# A nanobody against a Hypocreales ribosomal protein/NADH dehydrogenase domain

The starting design is a nanobody (VHH) that sits across helices, strands and loops of its target, a ribosomal protein/NADH dehydrogenase domain-containing protein from Hypocreales. All structures and binding effects here are computed, not measured.

Target, possibly one domain of the protein: MSAKFAFAKSLKEVRFLFCQTSEQSAAVRSFLTKQYPAIKQANPNTPILLREAAGTLPKVYARFDFGTEKSQSLEGLSDKQIEDTVSGLVTKA

Starting design: QVQLQESGGGLVQPGGSLRLSCAASGFTFSTSTMYWVRQAPEKGLEWVSTIIALLGAAYYKDSVKGRFTVSRDNAKNTLYLQMNSLKPEDAAQYYCATEAEYGGRAGTYRGQGTQVTVSS

Predicted structure:
């Protein structure tokens, strides 16, 4: 169990956008394969939407209370960089 | 409106098998990520398995990997969980679930659950 992905209370949803086949999304697919179980187990009541679309560039969105939304491109990031980026986005209010 | 109805639970001996079903309606099942969670009386909600729609990839909690298989039948709008080699620690209320947007709002939707009991 990883405390690194304990979601902020104000977080209402996380959305990952990525392509199911492209090289640009390969690291995001690898990250999800490795870390989705831990993330979902730590946060079973918070929606995690996995949005697959052909040709789309990888991106993560976090929506908080009062409609506030933050997002980060995941293009060009390594697995570790994606992990750190996602953790920072979802654990901060 | 999202509706999920689990079935197939029951009493089984250790090492036995059960197949859970989840009938879905009120959303586009074929493009939705579906998953199973479970809850034992003195424990919080525990994620068990996820199957995503387009890629078809399945993910499992480590303790059930190799014993449980999640699958879906899009023609019947039904999610399945085949549970083999059941252990006492698998006893729980099992819920199927989805994350979906309705009216522009994302939410987690679960059924009422089906009880799995493992005892000799």
């Amino acid at each position: 169990m990883s405390a690194k992905f304990a979601f902020a209370k104000s977080l209402k949803e996380v959305r990952f956008l990525f392509c199911q086949t492209s090289e640009q999304s390969a690291a995001v697919r690898s990250f999800l394969t490795k870390q989705y179980p831990a993330i979902k187990q730590a946060n079973p009541n918070t929606p995690i939407l996995l949005r697959e679309a052909a040709g789309t560039l990888p991106k993560v969105y976090a929506r908080f209370d009062f409609g506030t939304e933050k997002s980060q491109s995941l293009e060009g990031l390594s697995d570790k960089q994606i992990e750190d980026t996602v953790s920072g986005l979802v654990t901060k209010a | 409106q999202v509706q999920l109805q689990e079935s197939g639970g029951g009493l089984v001996q250790p090492g036995g098998s059960l197949r859970l079903s989840c009938a879905a309606s009120g959303f586009t099942f074929s493009t939705s990520t579906m998953y199973w969670v479970r809850q034992a009386p003195e424990k919080g909600l525990e994620w068990v398995s996820t199957i995503i729609a387009l890629l078809g990839a399945a993910y499992y909690k480590d303790s059930v990997k190799g014993r449980f298989t999640v699958s879906r039948d899009n023609a019947k709008n039904t999610l399945y969980l085949q549970m083999n080699s059941l252990k006492p620690e698998d006893a729980a209320q099992y819920y199927c679930a989805t994350e979906a947007e309705y009216g522009g709002r994302a939410g987690t939707y679960r059924g009422q659950g089906t009880q799995v009991t493992v005892s000799s």

Numbering is sequential along each chain. The binder's framework Trp47 and CDR2 residues Thr50 and Tyr59 rest on the target helix bearing Tyr36. Binder Leu54 and Leu55 reach target Glu52, while CDR3's Glu99 and Glu101 form salt bridges with target Lys40 and Arg15, respectively.

Each candidate edits the parent, the best binder so far. Edits carry forward only when a candidate becomes the parent.

## CDR2 and CDR3 along the target's strands and loops

Problem: Compared with the parent, does Leu54→Val improve binding?

Solution: No, predicted binding is on a par. Leucine lies against target Glu52 and makes a backbone hydrogen bond to it. Valine meets target Gln20 instead, apparently an even trade.

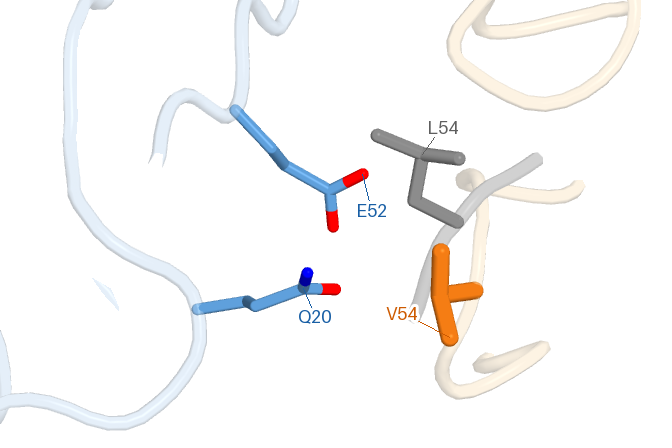
Leu54→Val near target Gln20 and Glu52, with the old side chain gray, the new one orange and target residues blue. The close-ups each come from a single predicted structure, whose polar contacts are dashed; a bond that most other predictions lack is treated as absent in the text.

Problem: Are Glu99→Asn and Glu101→Asp tolerated without loss of affinity?

Solution: Yes, with modelled affinity about unchanged. Both salt bridges disappear: Asn99 rests on target Pro47 and Leu49, and Asp101 only grazes target Arg51. Neither bridge seems essential in this pose.

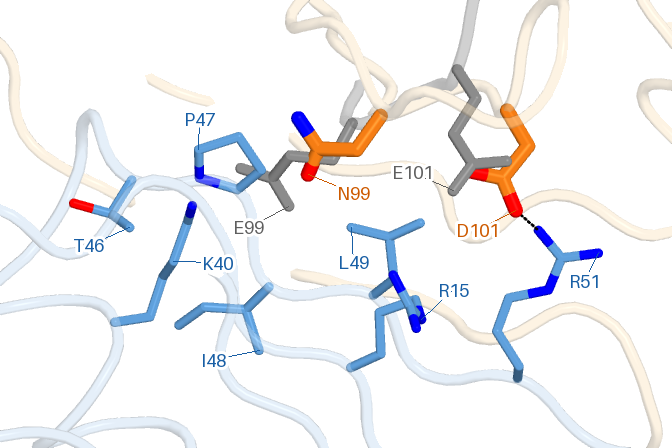
Glu99→Asn and Glu101→Asp near target Arg15, Lys40, Pro47 and Arg51.

Problem: Is Ala106→Val likely to hurt the interaction?

Solution: No, it is predicted to stay about the same. This CDR3 residue keeps its contact with target Glu13 and adds target Leu49, a hydrophobic contact that brings no evident benefit.

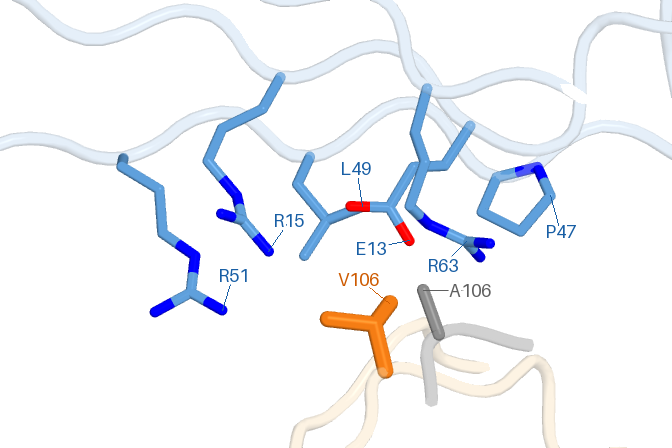
Ala106→Val near target Glu13 and Leu49.

Problem: Is Thr108→Lys likely to strengthen binding?

Solution: No, it is predicted to weaken it. CDR3's Thr108 skims the target loop from Asn45 to Pro47. The candidate cannot be placed reliably, so a poor fit for the long, charged lysine is only a guess.

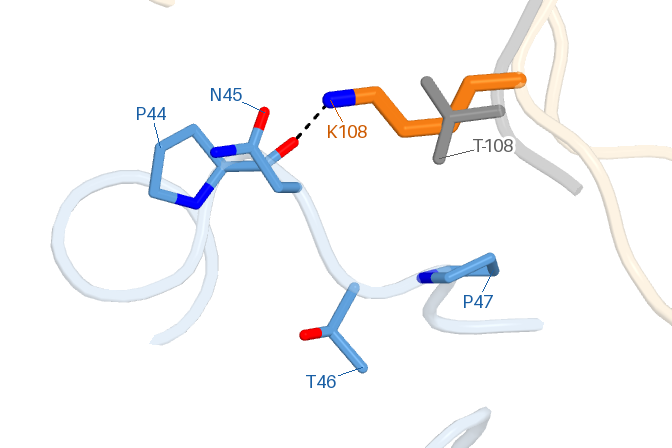
Thr108→Lys beside target Pro44, Asn45, Thr46 and Pro47.

Problem: Would Glu99→Phe tighten or loosen the grip?

Solution: Loosen it, by prediction. Glutamate's contacts with target Lys40 and Pro47 give way to an uncertain pose. Since the candidate with uncharged Asn99 holds up, the ring's bulk is a likelier cause than the lost charge.

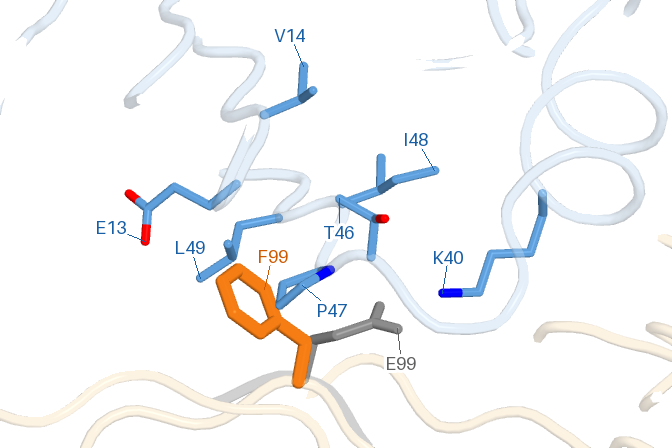
Glu99→Phe laid onto the parent's pose, near target Lys40, Pro47 and Ile48.

## Around the target's Tyr36 and Arg63

Problem: Is binding better after Thr50→Phe, or not?

Solution: Far better in the prediction, and this candidate becomes the parent. Threonine hydrogen-bonds to target Tyr36, whereas phenylalanine spreads over target Tyr36, Pro37 and Lys40. Their rings and hydrocarbon stretches plausibly suit a broad nonpolar partner.

The pose also shifts. Binder Trp47 leaves those three residues and hydrogen-bonds to target Gln41, while binder Thr33 and Ile52 close onto target Tyr36.

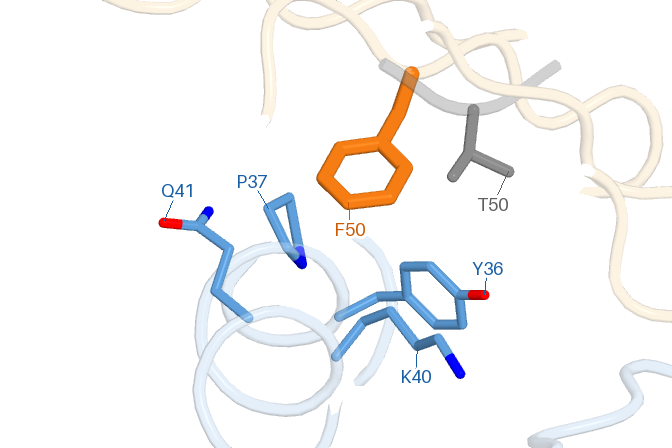
Thr50→Phe beside target Tyr36, Pro37, Lys40 and Gln41.

Problem: Do Phe50→Thr and Arg105→Gln improve on the parent?

Solution: No, predicted binding declines. Thr50 regains its hydrogen bond, Trp47 returns to target Tyr36 and Pro37, and binder Thr33 and Ile52 leave that tyrosine. CDR3's Gln105 has no lasting contact, where arginine lies near target Arg63. Losing the ring probably matters, though both edits may contribute.

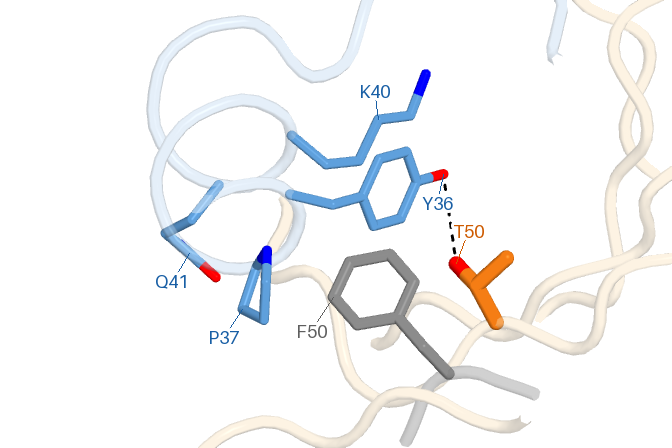
Phe50→Thr beside target Tyr36, Pro37, Lys40 and Gln41.

Problem: Is Arg105→Ser tolerated without loss of affinity?

Solution: No, computed affinity falls. Removing a positive charge near target Arg63 should ease repulsion, but serine finds no stable partner, and binder Leu54 loses target Gln20. The contacts do not fully explain the decline.

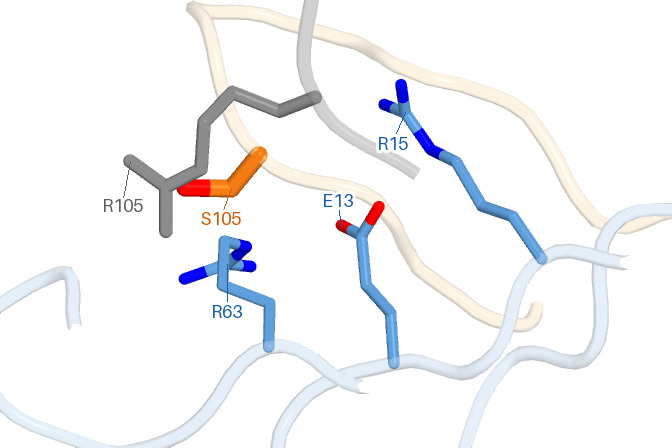
Arg105→Ser near target Glu13, Arg15 and Arg63.

## Around the target's Pro47, Leu49 and Glu52

Problem: Is Thr108→Val likely to hurt the interaction?

Solution: No, it is expected to stay about the same. Valine turns threonine's glancing contacts into packing on target Asn45, Thr46 and Pro47. Binder Ala106 loses its backbone hydrogen bond to target Glu13, perhaps offsetting that gain.

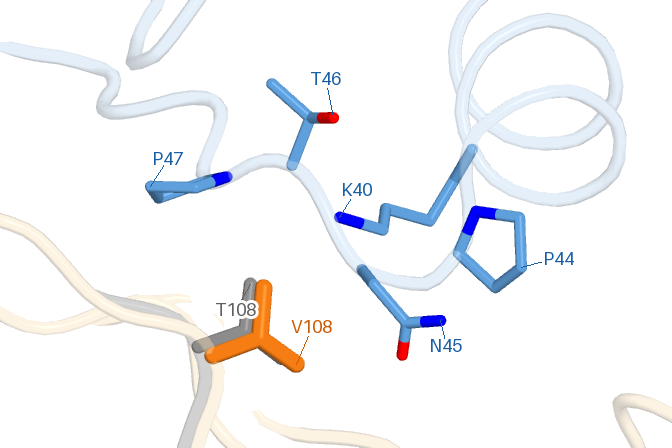
Thr108→Val beside target Asn45, Thr46 and Pro47.

Problem: Are Ile52→Val and Ala106→Phe likely to strengthen binding?

Solution: No, they are predicted to weaken it greatly. In the parent, Ile52 touches target Tyr36, and Ala106 nestles among target Glu13, Pro47 and Leu49. No dependable pose emerges for the candidate. Reduced packing at 52 or crowding at 106 could be responsible.

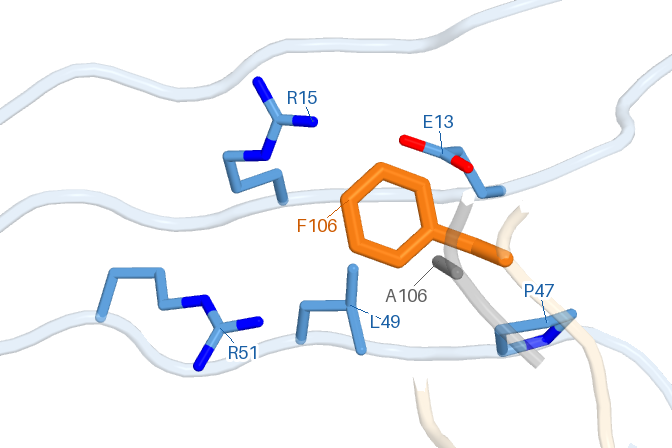
Ala106→Phe near target Glu13, Pro47 and Leu49.

Problem: Would Ala100→Leu with Gly107→Ser tighten or loosen the grip?

Solution: Loosen it sharply, by prediction. The original CDR3 residues just brush target Leu49 and Pro47, respectively. Larger side chains may disturb the loop, but the candidate's placement is too uncertain to tell.

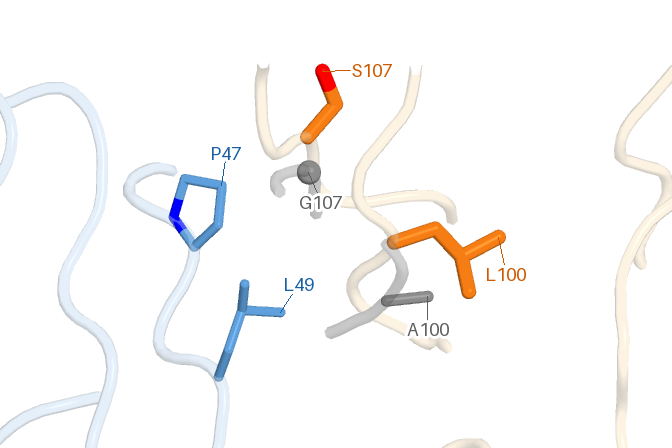
Ala100→Leu and Gly107→Ser near target Pro47 and Leu49.

Problem: Is binding better after Leu54→Pro and Tyr59→Gly, or not?

Solution: Not better; it is modelled as worse. Leu54 spans target Phe18, Gln20, Leu50, Arg51 and Glu52, of which proline keeps only Leu50 and Glu52. Glycine gives up tyrosine's contact with target Pro37 and its hydrogen bond to the target's Thr33 backbone. Either loss could matter.

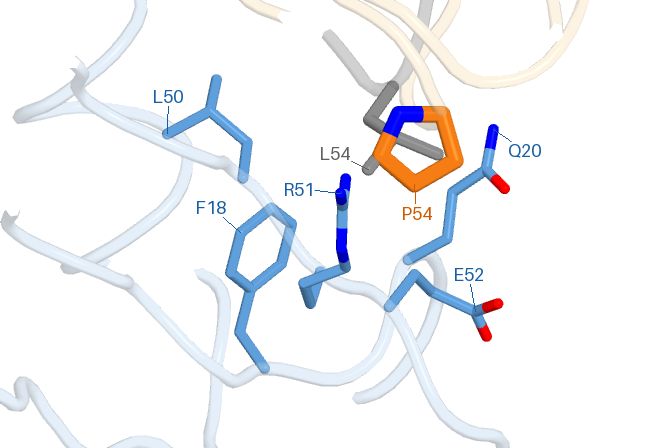
Leu54→Pro near target Phe18, Gln20, Leu50 and Glu52.

Problem: Does Ala100→Leu alone improve on the parent?

Solution: No, predicted binding declines. Like alanine, leucine hardly reaches target Leu49, and binder Glu101 now sits near the like-charged target Glu13, a possible cost. The milder loss suggests that Gly107→Ser adds harm in the earlier pair.

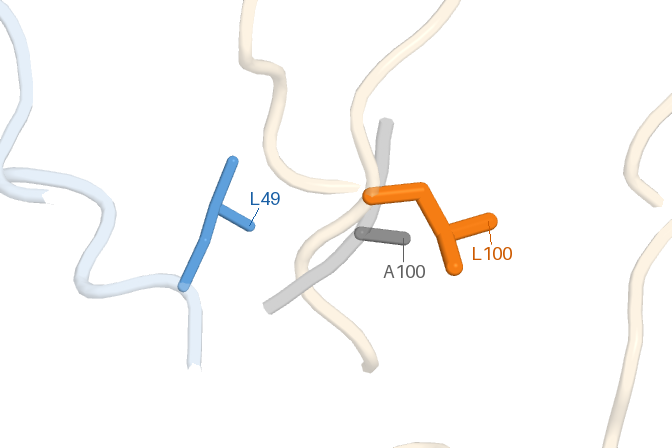
Ala100→Leu beside target Leu49.

## Around the target's Lys40

Problem: Is Glu99→Asp tolerated without loss of affinity?

Solution: Yes, and predicted affinity even improves, making this candidate the parent. Aspartate keeps the salt bridge to target Lys40 and the hydrogen bond to the target's Ile48 backbone, while its packing moves from Lys40 to target Pro47. Binder Arg105 leaves target Arg63, and Ala106 loses its hydrogen bond to target Glu13. The shorter acid may seat CDR3 more comfortably.

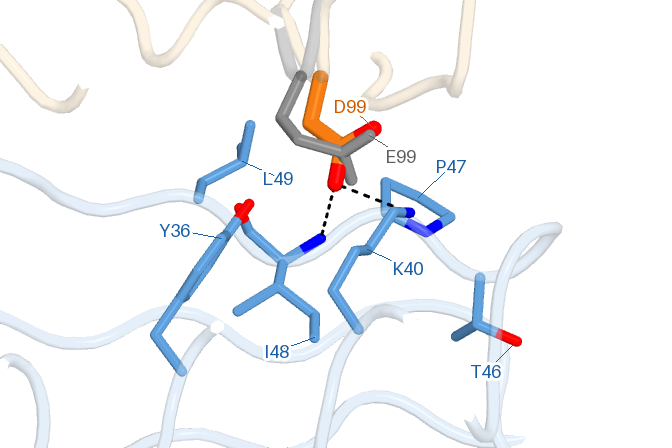
Glu99→Asp near target Lys40, Pro47 and Ile48.

Problem: Are Asp99→Phe and Thr108→Phe likely to hurt the interaction?

Solution: Yes, the predicted damage is large. Target Lys40 loses both its salt bridge to Asp99 and the hydrogen bond that Thr108 supplies in this parent. No trustworthy pose results, but two bulky rings probably suit this polar site poorly.

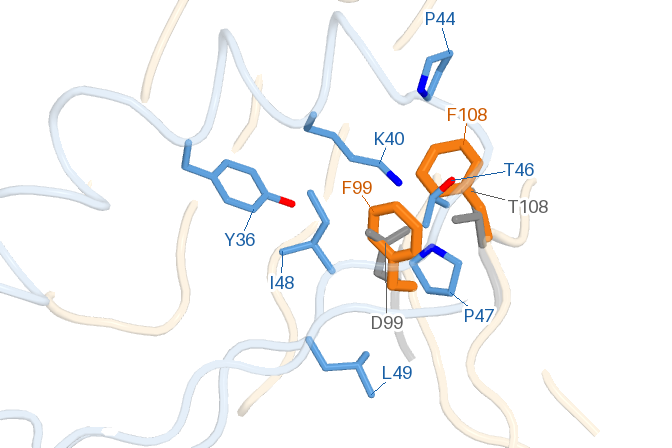
Asp99→Phe and Thr108→Phe laid onto the parent's pose, near target Lys40 and Pro47.

Problem: Are Tyr59→His and Thr108→Phe likely to strengthen binding?

Solution: No, they are expected to weaken it. Histidine keeps target Pro37 but loses the hydrogen bond to target Thr33. Phe108 trades its predecessor's hydrogen bond for packing on target Lys40 and Asn45, and binder Phe50 loses that lysine. Neither edit can be blamed alone.

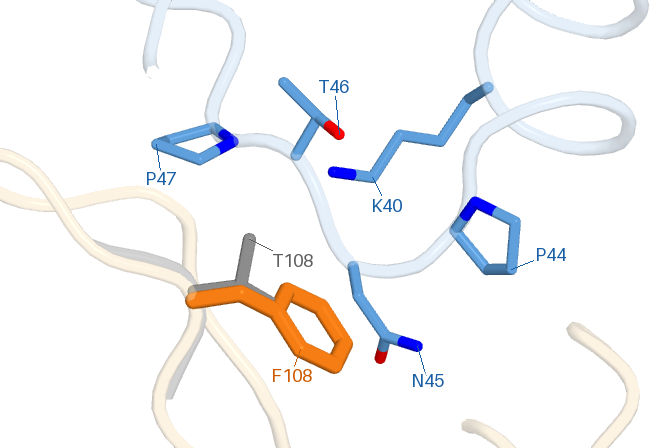
Thr108→Phe near target Lys40 and Asn45.

## Around the target's Glu13 and Phe18

Problem: Would Ala106→Gly with Thr108→Val tighten or loosen the grip?

Solution: Tighten it, by prediction, and this candidate becomes the parent. Glycine exchanges alanine's packing on target Glu13, Pro47 and Leu49 for a backbone hydrogen bond to Glu13. Valine drops the hydrogen bond to target Lys40 and lies along target Asn45, Thr46 and Pro47. Valine alone is neutral in an earlier parent, so glycine's flexibility may let both contacts coexist, though glycine is not tested separately.

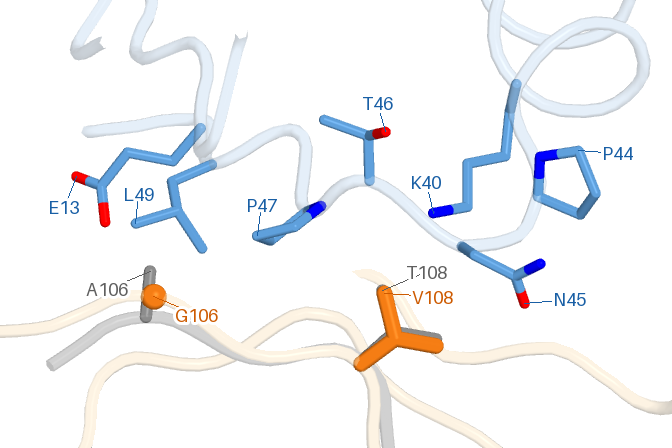
Ala106→Gly and Thr108→Val near target Glu13, Asn45, Thr46 and Pro47.

Problem: Is binding better after Leu55→Tyr and Gly106→Gln, or not?

Solution: Not better; it is computed to be far worse. Leucine fits against target Phe18, Arg29 and Leu32, whereas tyrosine makes only faint contacts. Glutamine touches target Glu13 and Pro47 and hydrogen-bonds to target Arg63, but lacks glycine's backbone bond. Binder Trp47, Phe50 and Ile52 also lose helix contacts, suggesting that added bulk at either site unsettles the wider interface.

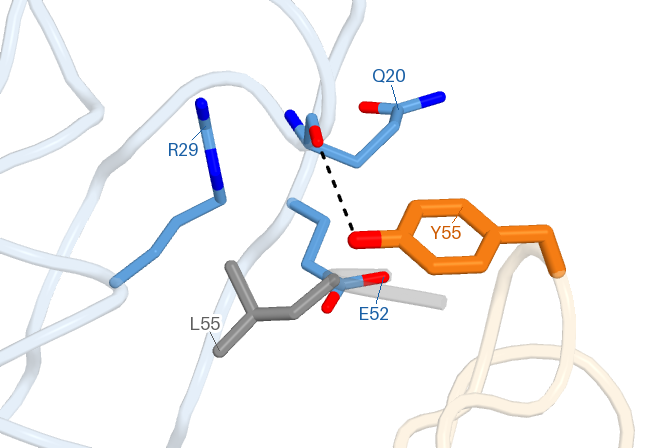
Leu55→Tyr near target Gln20, Arg29 and Glu52, with the parent laid onto the new pose.

## The whole interface

The best design carries Thr50→Phe, Glu99→Asp, Ala106→Gly and Thr108→Val. It is predicted to bind far better than the start, with a confidently modelled interface.

Final design: QVQLQESGGGLVQPGGSLRLSCAASGFTFSTSTMYWVRQAPEKGLEWVSFIIALLGAAYYKDSVKGRFTVSRDNAKNTLYLQMNSLKPEDAAQYYCATDAEYGGRGGVYRGQGTQVTVSS

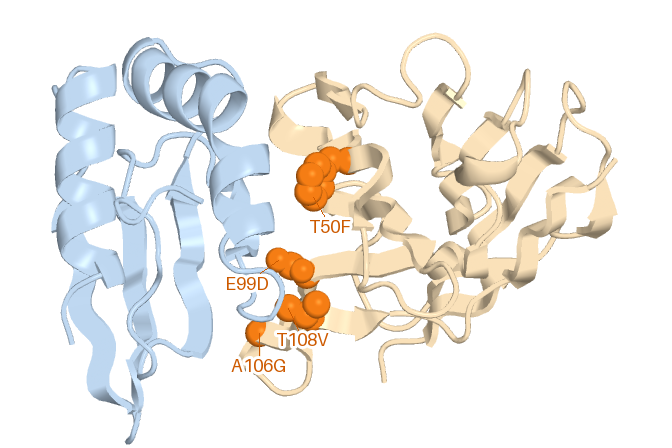
The final complex, with the target pale blue, the binder pale orange and side chains that differ from the start as orange spheres.

The predictions favor an aromatic ring at binder position 50, covering target Tyr36, Pro37 and Lys40, and a short acid at 99, paired with that lysine. They also favor glycine at 106 together with valine at 108, facing target Glu13 and the target's Pro47 loop.

Judging from paired edits, they support keeping the binder's Leu55 for hydrophobic packing, Tyr59 for its hydrogen bond, and Ile52 and Leu54 for their helix and strand contacts. Binder Arg105 is worth retaining despite its like-charged neighbor. They disfavor phenylalanine at binder position 99, leucine at 100 and lysine at 108, and, less certainly, enlarging Gly107 or placing large side chains at 106 and 108.